Student: The site on this target, an ACT domain-containing protein from Paracoccaceae, seems to ask for two things at once. One part is an exposed strand edge ending in a phenylalanine, which wants backbone pairing and greasy cover. Beside it lies a helix studded with acidic and basic residues, which wants matched charges. How does a 76-residue minibinder serve both? Here are the sequences.
Target: MRDSCVTADESSAPIPISDIARSRADFPAARITFHLELVCQGLGGLAALCEVLDRAGLGLRALRVSEGGRVSCLLQDDPAADLTGLAVRLPQVAVLVSWQTQIAF
Starting binder: QRRERIRRSLIRVLRYIERDERERYARKAFKLERLRDEDEESDYVFSINHGNPGLSEEERERIAAEVKKMIRSLLQ

Predicted structure:
């Protein structure tokens, strides 16, 4: 029987795949970026996070790492990005605290 | 003059967001900002926040869809 005390990742923010798809369709000429706040574990966790983000095909605009494994990053949307794969892989390496979609027009 | 018409219309969009009884949470979930750098290709940023409590994701997406529709109409 699994330990029921391990539930912290259940508070993770969702990756808003359908909203992003709608935003791309509604604003084909707009620049879309994502601001993420995450928590990862140590330098190994950070390296794994970077690999996950890179594999999704999102461009990196900015990255800030702070005390306690806190990571703040600004990502450039790409229509070819694999957000479904990101949603599967990201929880394996970090807790997603918040996701902000920015539509510049 | 075009910038002023767009600004007035976007104020109406913000008032639409603020009419919701959940106004406190709607202000945290959404933001509309004017970009001040004239070298920027864009004049405004509409931001949608996820992960904060208050609004369900369904409500967040519904309101976001309405705001996007208003913005899209202004740009056409």
């Amino acid at each position: 029987m699994r330990d029921s005390c391990v539930t912290a990742d259940e508070s993770s923010a969702p990756i808003p795949i359908s909203d992003i798809a709608r935003s791309r369709a509604d604003f084909p000429a707009a620049r879309i970026t994502f601001h993420l706040e995450l928590v990862c574990q140590g330098l190994g966790g950070l390296a794994a996070l970077c690999e996950v983000l890179d594999r999704a095909g999102l461009g990196l605009r900015a990255l800030r790492v702070s005390e306690g494994g806190r990571v703040s990053c600004l990502l450039q949307d790409d229509p070819a990005a694999d957000l479904t794969g990101l949603a599967v892989r990201l929880p394996q390496v970090a807790v997603l605290v918040s996701w902000q979609t920015q539509i510049a027009f | 003059q075009r910038r002023e018409r767009i600004r007035r219309s976007l104020i109406r969009v913000l008032r639409y967001i603020e009419r919701d009884e959940r106004e406190r949470y709607a202000r945290k979930a959404f933001k509309l900002e004017r970009l001040r750098d004239e070298d920027e290709e864009s004049d405004y940023v509409f931001s949608i926040n996820h992960g904060n409590p208050g609004l369900s994701e369904e409500e967040r997406e519904r309101i976001a869809a309405e705001v996007k529709k208003m913005i899209r109409s202004l740009l056409q």

Tutor: Keep in mind that the structures and the outcomes we discuss are all computed by a model, not measured, so each effect is likely but untested. In the starting pose, the binder's strand 2 (Y44, F46, I48, H50) pairs through its backbone with the target's strand, W99 to F105. The binder's L10, L32, Y44, I71 and L75 cover the target's F105. On binder helix 2, K68 and R72 form salt bridges with the target's D19 and D26. That design is our first reference.

Student: The first candidate is H50->F + E61->Q + K68->R. H50 is on strand 2, the other two on helix 2. What happens?

Tutor: It is predicted to bind much worse, and the reference stays. H50 had packed on the target's P14, P16 and W99, E61 only grazed the target's helix, and K68 held D19 and S23. With the swaps, the model finds no dependable placement for the binder. K68->R keeps the positive charge, so losing charge there isn't the explanation, and the contacts don't single out a culprit.

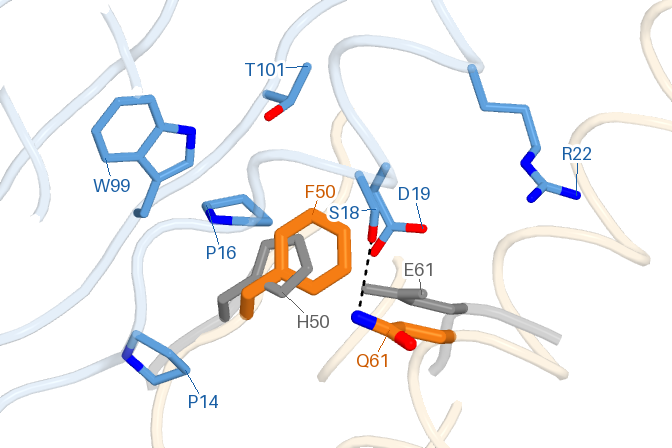
H50->F and E61->Q near the target's P14, P16, R22 and W99, with the old side chains gray, the new ones orange and the target's residues blue. These views use one predicted model apiece and draw its polar contacts as dashes; the text counts only contacts that most of the models share.

Student: Next, I48->H + H50->E + R72->S. That's two neighbours on strand 2 plus a helix 2 arginine.

Tutor: Predicted binding is greatly reduced, so nothing carries forward. I48 made a backbone H-bond with the target's T101, H50 sat against the prolines and W99, and R72 paired with D26 while packing on F27. None of this survives in a pose the model trusts. A likely contributor is R72->S, which removes a positive charge facing an acidic residue, though the three swaps can't be separated.

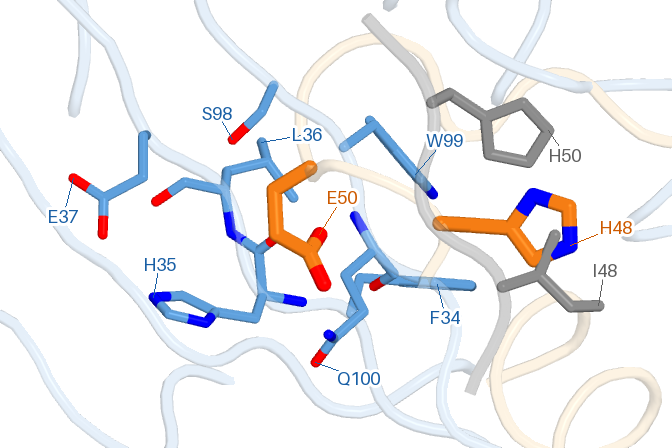
H50->E and I48->H laid onto the earlier design's pose, near the target's W99 and Q100.

Student: Then S42->Q + A64->S + K68->F. S42 is in the loop before strand 2, and the others are on helix 2. Does K68 do better as an aromatic?

Tutor: This candidate is predicted to bind much worse. Q42 still packs on the target's A104 and F105, and S64 finds no lasting partner. F68 does pack, on R22, S23, F27 and I103, but the salt bridge with D19 and the H-bonds to the target's helix are gone. A phenyl ring can't answer D19's charge, which may be part of the cost. It isn't the whole story, because the binder's R60 picks up a salt bridge with D19.

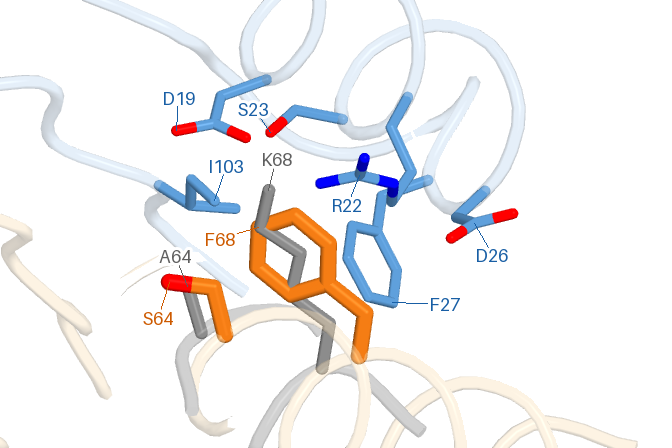
K68->F and A64->S near the target's D19, R22, S23 and F27.

Student: What about N49->T + E61->Y + A64->N, one strand 2 swap and two on helix 2?

Tutor: This one is predicted to bind better, so all three swaps carry forward into a new reference. T49 keeps the H-bond to the target's Q100 but loses N49's packing there, and neither Y61 nor N64 settles against the target. The larger change is in the pose. Binder helix 1 now takes part, with S9 on F105 and R12 and V13 on F27, while K68 gives up its salt bridge with D19. The contacts don't show which swap is responsible.

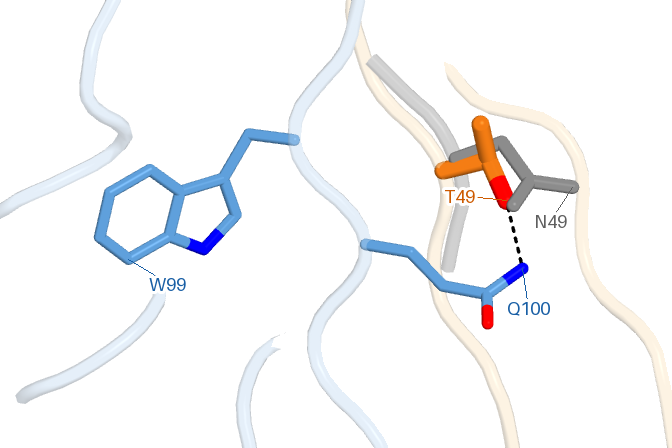
N49->T near the target's W99 and Q100.

Student: From that reference, try S9->F + R24->E + Y44->L. S9 is on helix 1, R24 in a loop, Y44 on strand 2.

Tutor: Predicted binding is worse, and the reference holds. F9 reaches more of the target than S9 did, touching F27, I103 and F105, yet the binder's L10, V13 and L32 all come off F105. L44 keeps the backbone H-bond with F105 but not Y44's packing. R24 had a salt bridge with the target's D19, and E24 sets a negative charge near that acid instead. That repulsion is a plausible part of the loss.

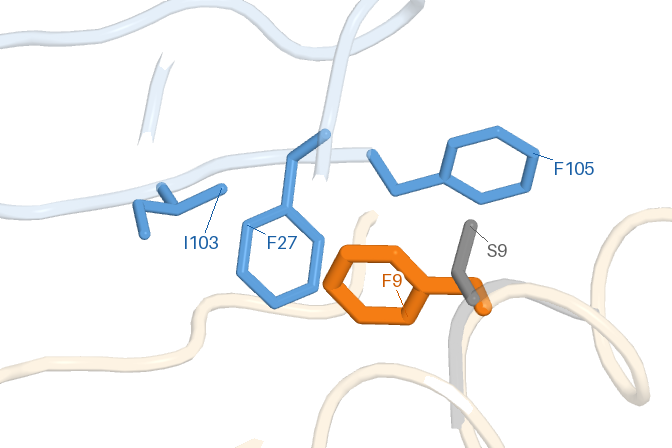
S9->F near the target's F27, I103 and F105.

Student: Now V45->M + F46->E + H50->Y, all on strand 2.

Tutor: It is predicted to bind much worse. The strand pairs differently: residue 46 had its backbone H-bond with the target's I103 and now has it with F105, while residue 50 moves from W99 to T101. Y50 gains H-bonds to D19 and S23, but L32 and S42 lose F105. F46 had packed on F27 and I103, and a charged glutamate suits that greasy spot poorly, which may help explain the slip.

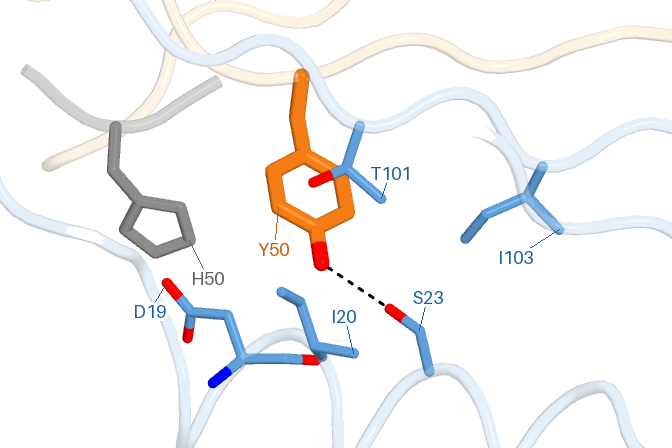
H50->Y, with the old binder laid onto the new pose, near the target's D19, S23 and T101.

Student: The next candidate is S9->F + V13->Y + H50->K, two on helix 1 and one on strand 2. Could a lysine at 50 use D19?

Tutor: The prediction is much weaker binding. In the reference, S9 packs on the target's F105, V13 on F27 and F105, and H50 on P16 and D19. The model can't place this candidate with any confidence, so no new contacts can be read. K50 should be welcome beside an acid on charge alone, so the contacts leave this result unexplained.

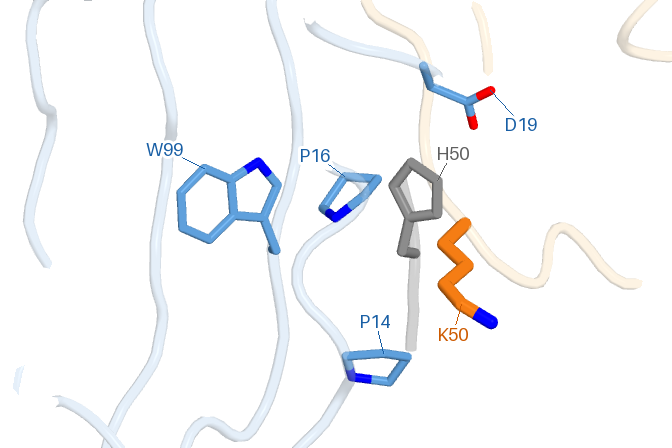
H50->K near the target's P14, P16, D19 and W99.

Student: How about S9->Q + R12->Y + Y44->I? The first two are on helix 1, the third on strand 2.

Tutor: Predicted binding is reduced, though less severely than in the last candidate. Locally it looks rich: Q9 packs on the target's F27 and F105, and Y12 packs on D26 and F27 with H-bonds to R22 and D26. I44 keeps both its backbone H-bond and its packing on F105. Elsewhere, though, L32 leaves F105, V45 leaves Q102 and F46 leaves F27. The gains on helix 1 may simply not repay that lost packing.

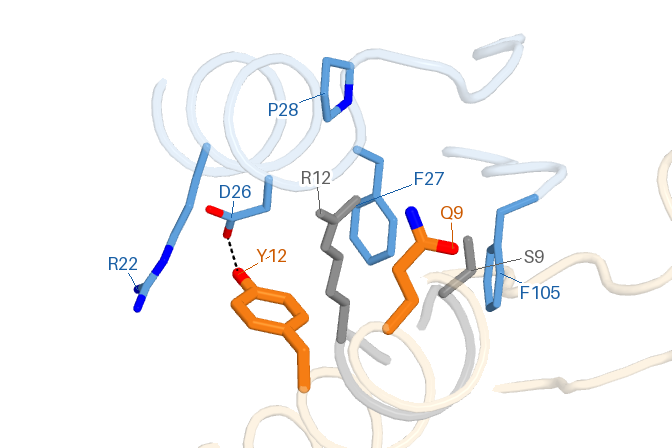
R12->Y and S9->Q near the target's R22, D26, F27 and F105.

Student: L10->W + R12->K + H50->Y is next, again helix 1 plus strand 2.

Tutor: It is predicted to bind worse, so the reference is unchanged. W10 still packs on the target's F105. K12 still packs on F27 and adds an H-bond to the backbone of D26. Y50 touches P14, P16, D19 and W99, and H-bonds to D19. Every swapped residue keeps or extends its contacts, so they don't explain the drop. A contact tally alone is a poor guide here.

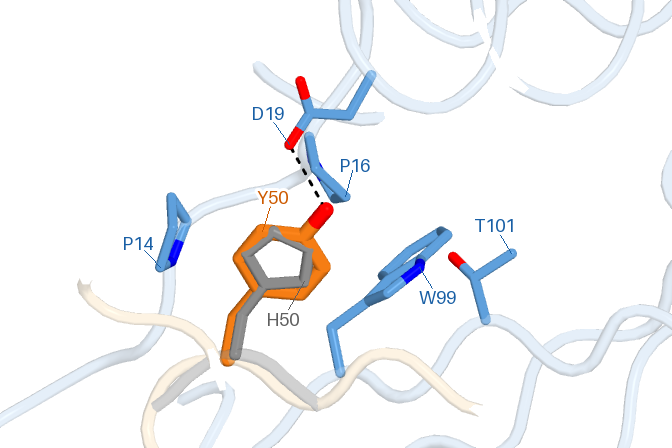
H50->Y near the target's P14, P16, D19 and W99.

Student: And S9->I + L10->D + R24->G, with two helix 1 neighbours and the loop arginine?

Tutor: Predicted binding falls a long way. S9 and L10 both packed on the target's F105, and R24 paired with D19; now the model offers no pose worth reading. L10->D is the likeliest problem, since it turns a greasy contact with a phenylalanine into a negative charge. The other two swaps may contribute.

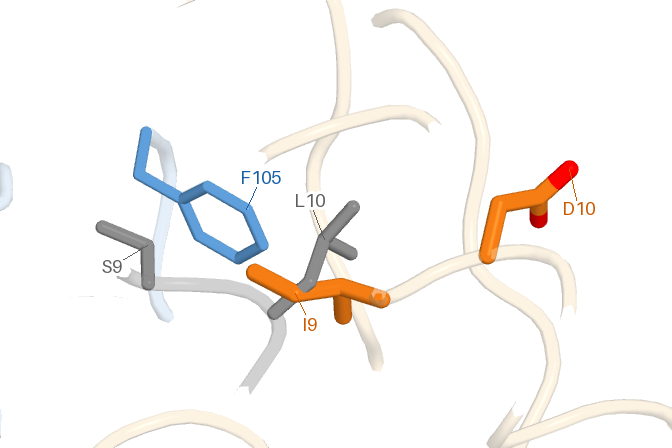
S9->I and L10->D laid onto the earlier design's pose, near the target's F105.

Student: Consider V13->L + E40->L + Y44->S, on helix 1, the loop before strand 2, and strand 2 itself.

Tutor: This candidate is predicted to bind much worse. V13 covered the target's F27 and F105, E40 had a salt bridge with R31, and Y44 packed on F105 beside its backbone H-bond. No reliable arrangement replaces them. Serine is small and polar where tyrosine gave a broad aromatic face to F105, so Y44->S probably hurts, but it wasn't tested alone.

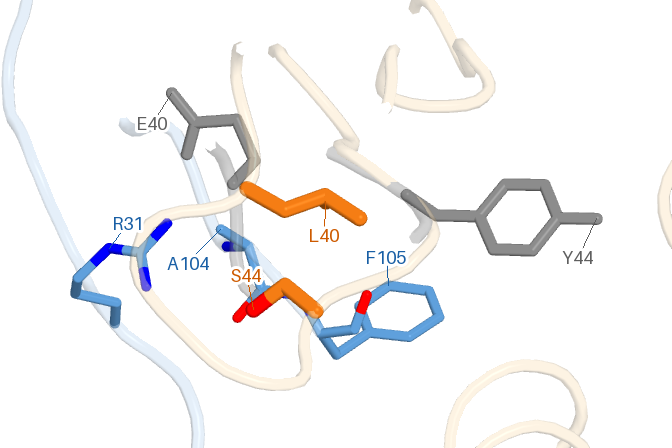
Y44->S and E40->L laid onto the earlier design's pose, near the target's R31, A104 and F105.

Student: Back to strand 2 with V45->W + S47->L + I48->K. Does extra bulk help there?

Tutor: No, it is predicted to bind much worse. The pairing moves again: W45 now has the backbone H-bond with the target's F105, and L47 the one with I103 that belonged to F46. I48's H-bond with T101 disappears, and K48 packs on Q100. S42 also leaves A104 and F105. The bulk of tryptophan may favor this other alignment, though the swaps at 47 and 48 could matter as much.

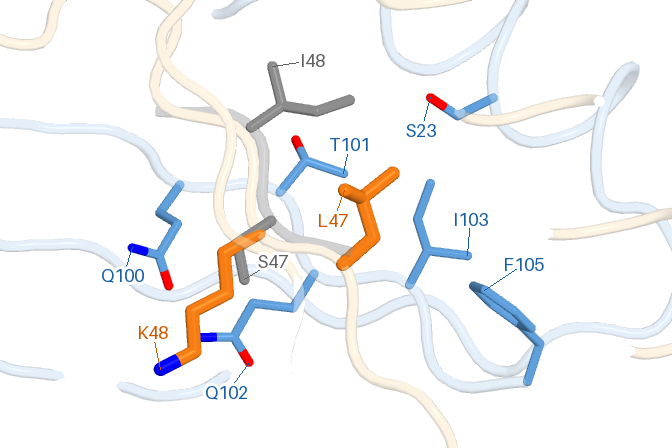
S47->L and I48->K near the target's Q100, T101, Q102 and I103.

Student: Then S9->F + Y16->Q + I48->L. Two sit on helix 1, and the third is a mild change on strand 2.

Tutor: Predicted binding is much reduced. L48 keeps the backbone H-bond with the target's T101. Q16 only grazes the target's helix, where Y16 packed on R22. F9 packs on F27 and F105, but L10, V13 and L32 lose F105, just as they did with the earlier F9. A large ring at position 9 probably displaces its neighbours. New contacts from R12, T49 and H50 don't make up for it.

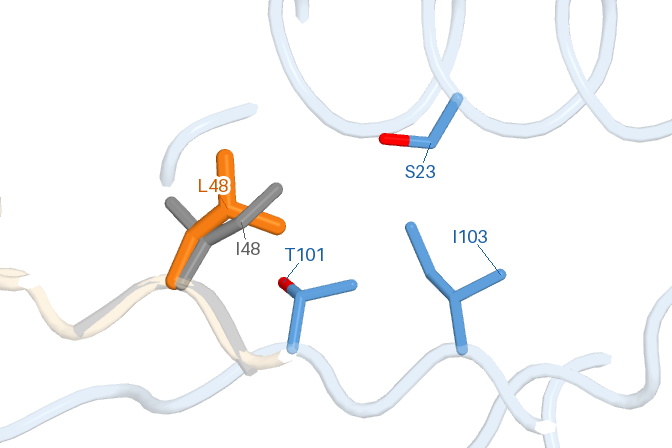
I48->L near the target's S23, T101 and I103.

Student: What of V13->N + E23->N + Y44->E, two on helix 1 and one on strand 2?

Tutor: It is predicted to bind much worse, with no pose the model stands behind. V13 and Y44 both packed on the target's F105, and E23 had a salt bridge with R22. Putting an amide and a negative charge against a phenylalanine is a probable reason, while the loss of E23's charge can't be ruled out.

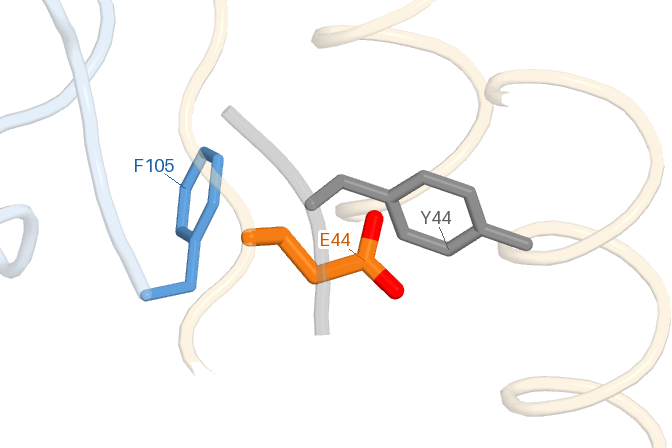
Y44->E near the target's F105.

Student: Next, L32->R on strand 1, with F46->Y + H50->S on strand 2.

Tutor: Predicted binding is far worse. L32 packed on the target's F105, F46 on F27 and I103, and H50 on P16 and D19, and the model gives no trustworthy replacement. The plainest suspect is L32->R, a charged side chain where a greasy one covered F105. Nothing here isolates it.

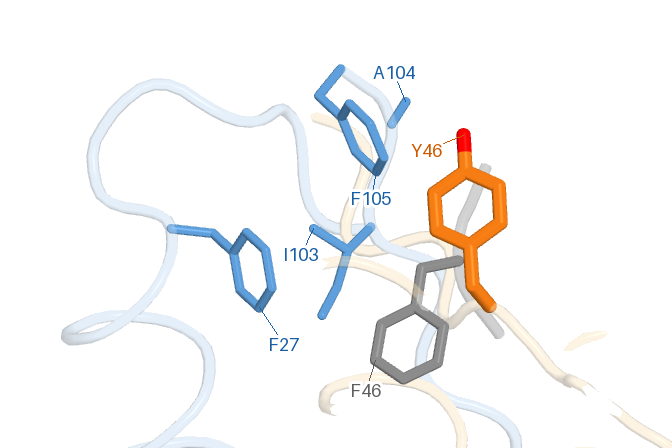
F46->Y laid onto the earlier design's pose, near the target's F27, I103 and F105.

Student: F46->Y comes again, this time with V13->Y + R19->L on helix 1.

Tutor: This is predicted to bind worse, and the reference stays. Y46 keeps the backbone H-bond with the target's I103 but loses the packing on F27 and I103. Y13 and L19 make no lasting contact, so R19's salt bridge with D26 is gone. The pose shifts, S9 and L10 leave F105, and R12 leaves F27. New polar contacts from N64 and K68 to D19 don't offset this. Tyrosine may be too large for valine's place, but the swaps aren't separable.

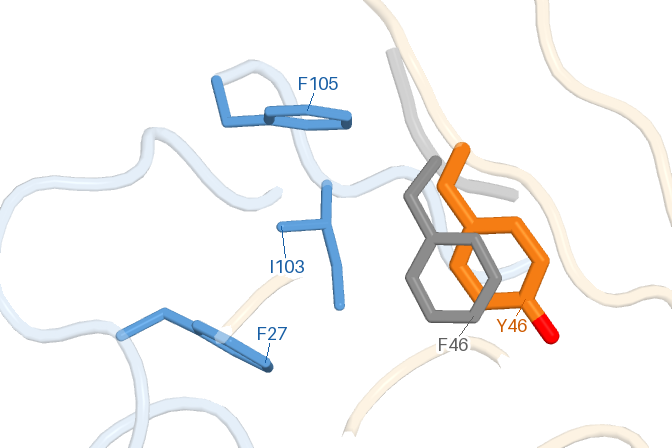
F46->Y near the target's F27, I103 and F105.

Student: Now R24->A + D43->A + G51->T: a loop, the start of strand 2, and the loop after it.

Tutor: Predicted binding is improved, and all three swaps join the reference. A24 gives up the salt bridge with the target's D19. A43 keeps the backbone H-bond with F105, which never depended on the aspartate side chain. T51 packs on S98, which G51 only brushed. Elsewhere R19 packs on R22, T49 on Q100, and H50 gains an H-bond to D19. The added contacts may outweigh the lost salt bridge, but no single swap can take the credit.

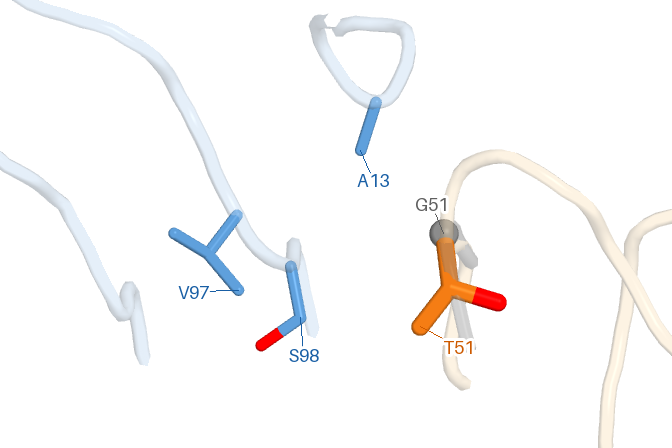
G51->T near the target's A13, V97 and S98.

Student: The last candidate is L10->F + V13->T + Y16->Q, all on helix 1.

Tutor: It is predicted to bind much worse. L10 and V13 had packed on the target's F105, V13 also on F27, and Y16 on R22. None of the three new residues holds a steady contact. The pose shifts, and S9 and R12 lose their places too. Phenylalanine is as greasy as leucine, so greasiness alone doesn't secure position 10. Size may matter as well.

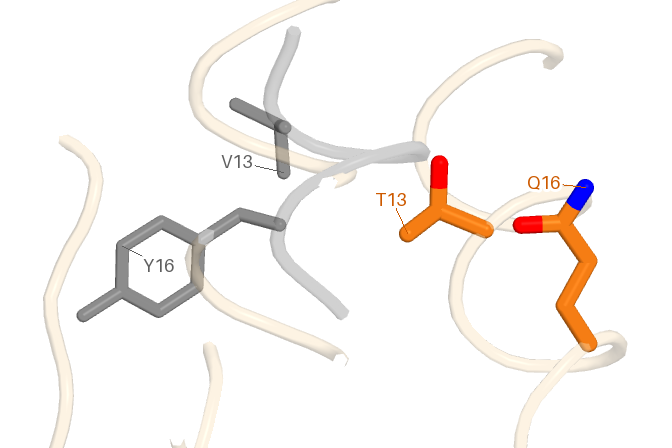
Y16->Q and V13->T, with the old binder laid onto the new pose and no target residue close enough to be drawn.

Student: So which design ends up in front?

Tutor: The reference carrying N49->T, E61->Y, A64->N, R24->A, D43->A and G51->T. It is predicted to bind much better than the starting design, with a confidently modelled interface.
Final binder: QRRERIRRSLIRVLRYIERDEREAYARKAFKLERLRDEDEESAYVFSITHTNPGLSEEERYRINAEVKKMIRSLLQ

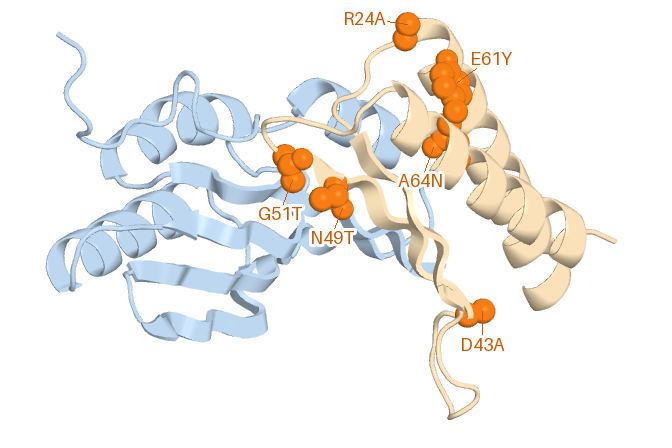
The whole final complex, with the target pale blue, the binder pale orange and the side chains that differ from the start as orange spheres.

Student: What, then, does this target want from a binder?

Tutor: The predictions favor a strand that pairs with the target from W99 to F105, backed by a helix that covers F105 and F27. On the strand, the binder's F46 supplies an aromatic face for F27 and I103, and Y44 does the same for F105. Every candidate that changed either one lost ground, always alongside other swaps. I48 contributes through its backbone, and H50 sits among P14, P16 and D19; no replacement tried at either position came out ahead.

On helix 1, keep S9 small and L10 and V13 greasy and moderate in size, and give F105 a greasy partner at L32 too. Larger or polar replacements at these positions all appeared in weaker candidates. Y16 and E23 face the target's R22, while R12 and R19 serve D26, and K28 pairs with D19.

Some positions look more forgiving. Residue 43 needs only its backbone, T49 can replace asparagine and still H-bond to Q100, and R24's salt bridge appears dispensable, though a negative charge there is best avoided.

Above all, avoid charge against F105 and F27, and be wary of strand swaps that could shift the pairing. Because the swaps came in threes, treat these as leanings to test one position at a time.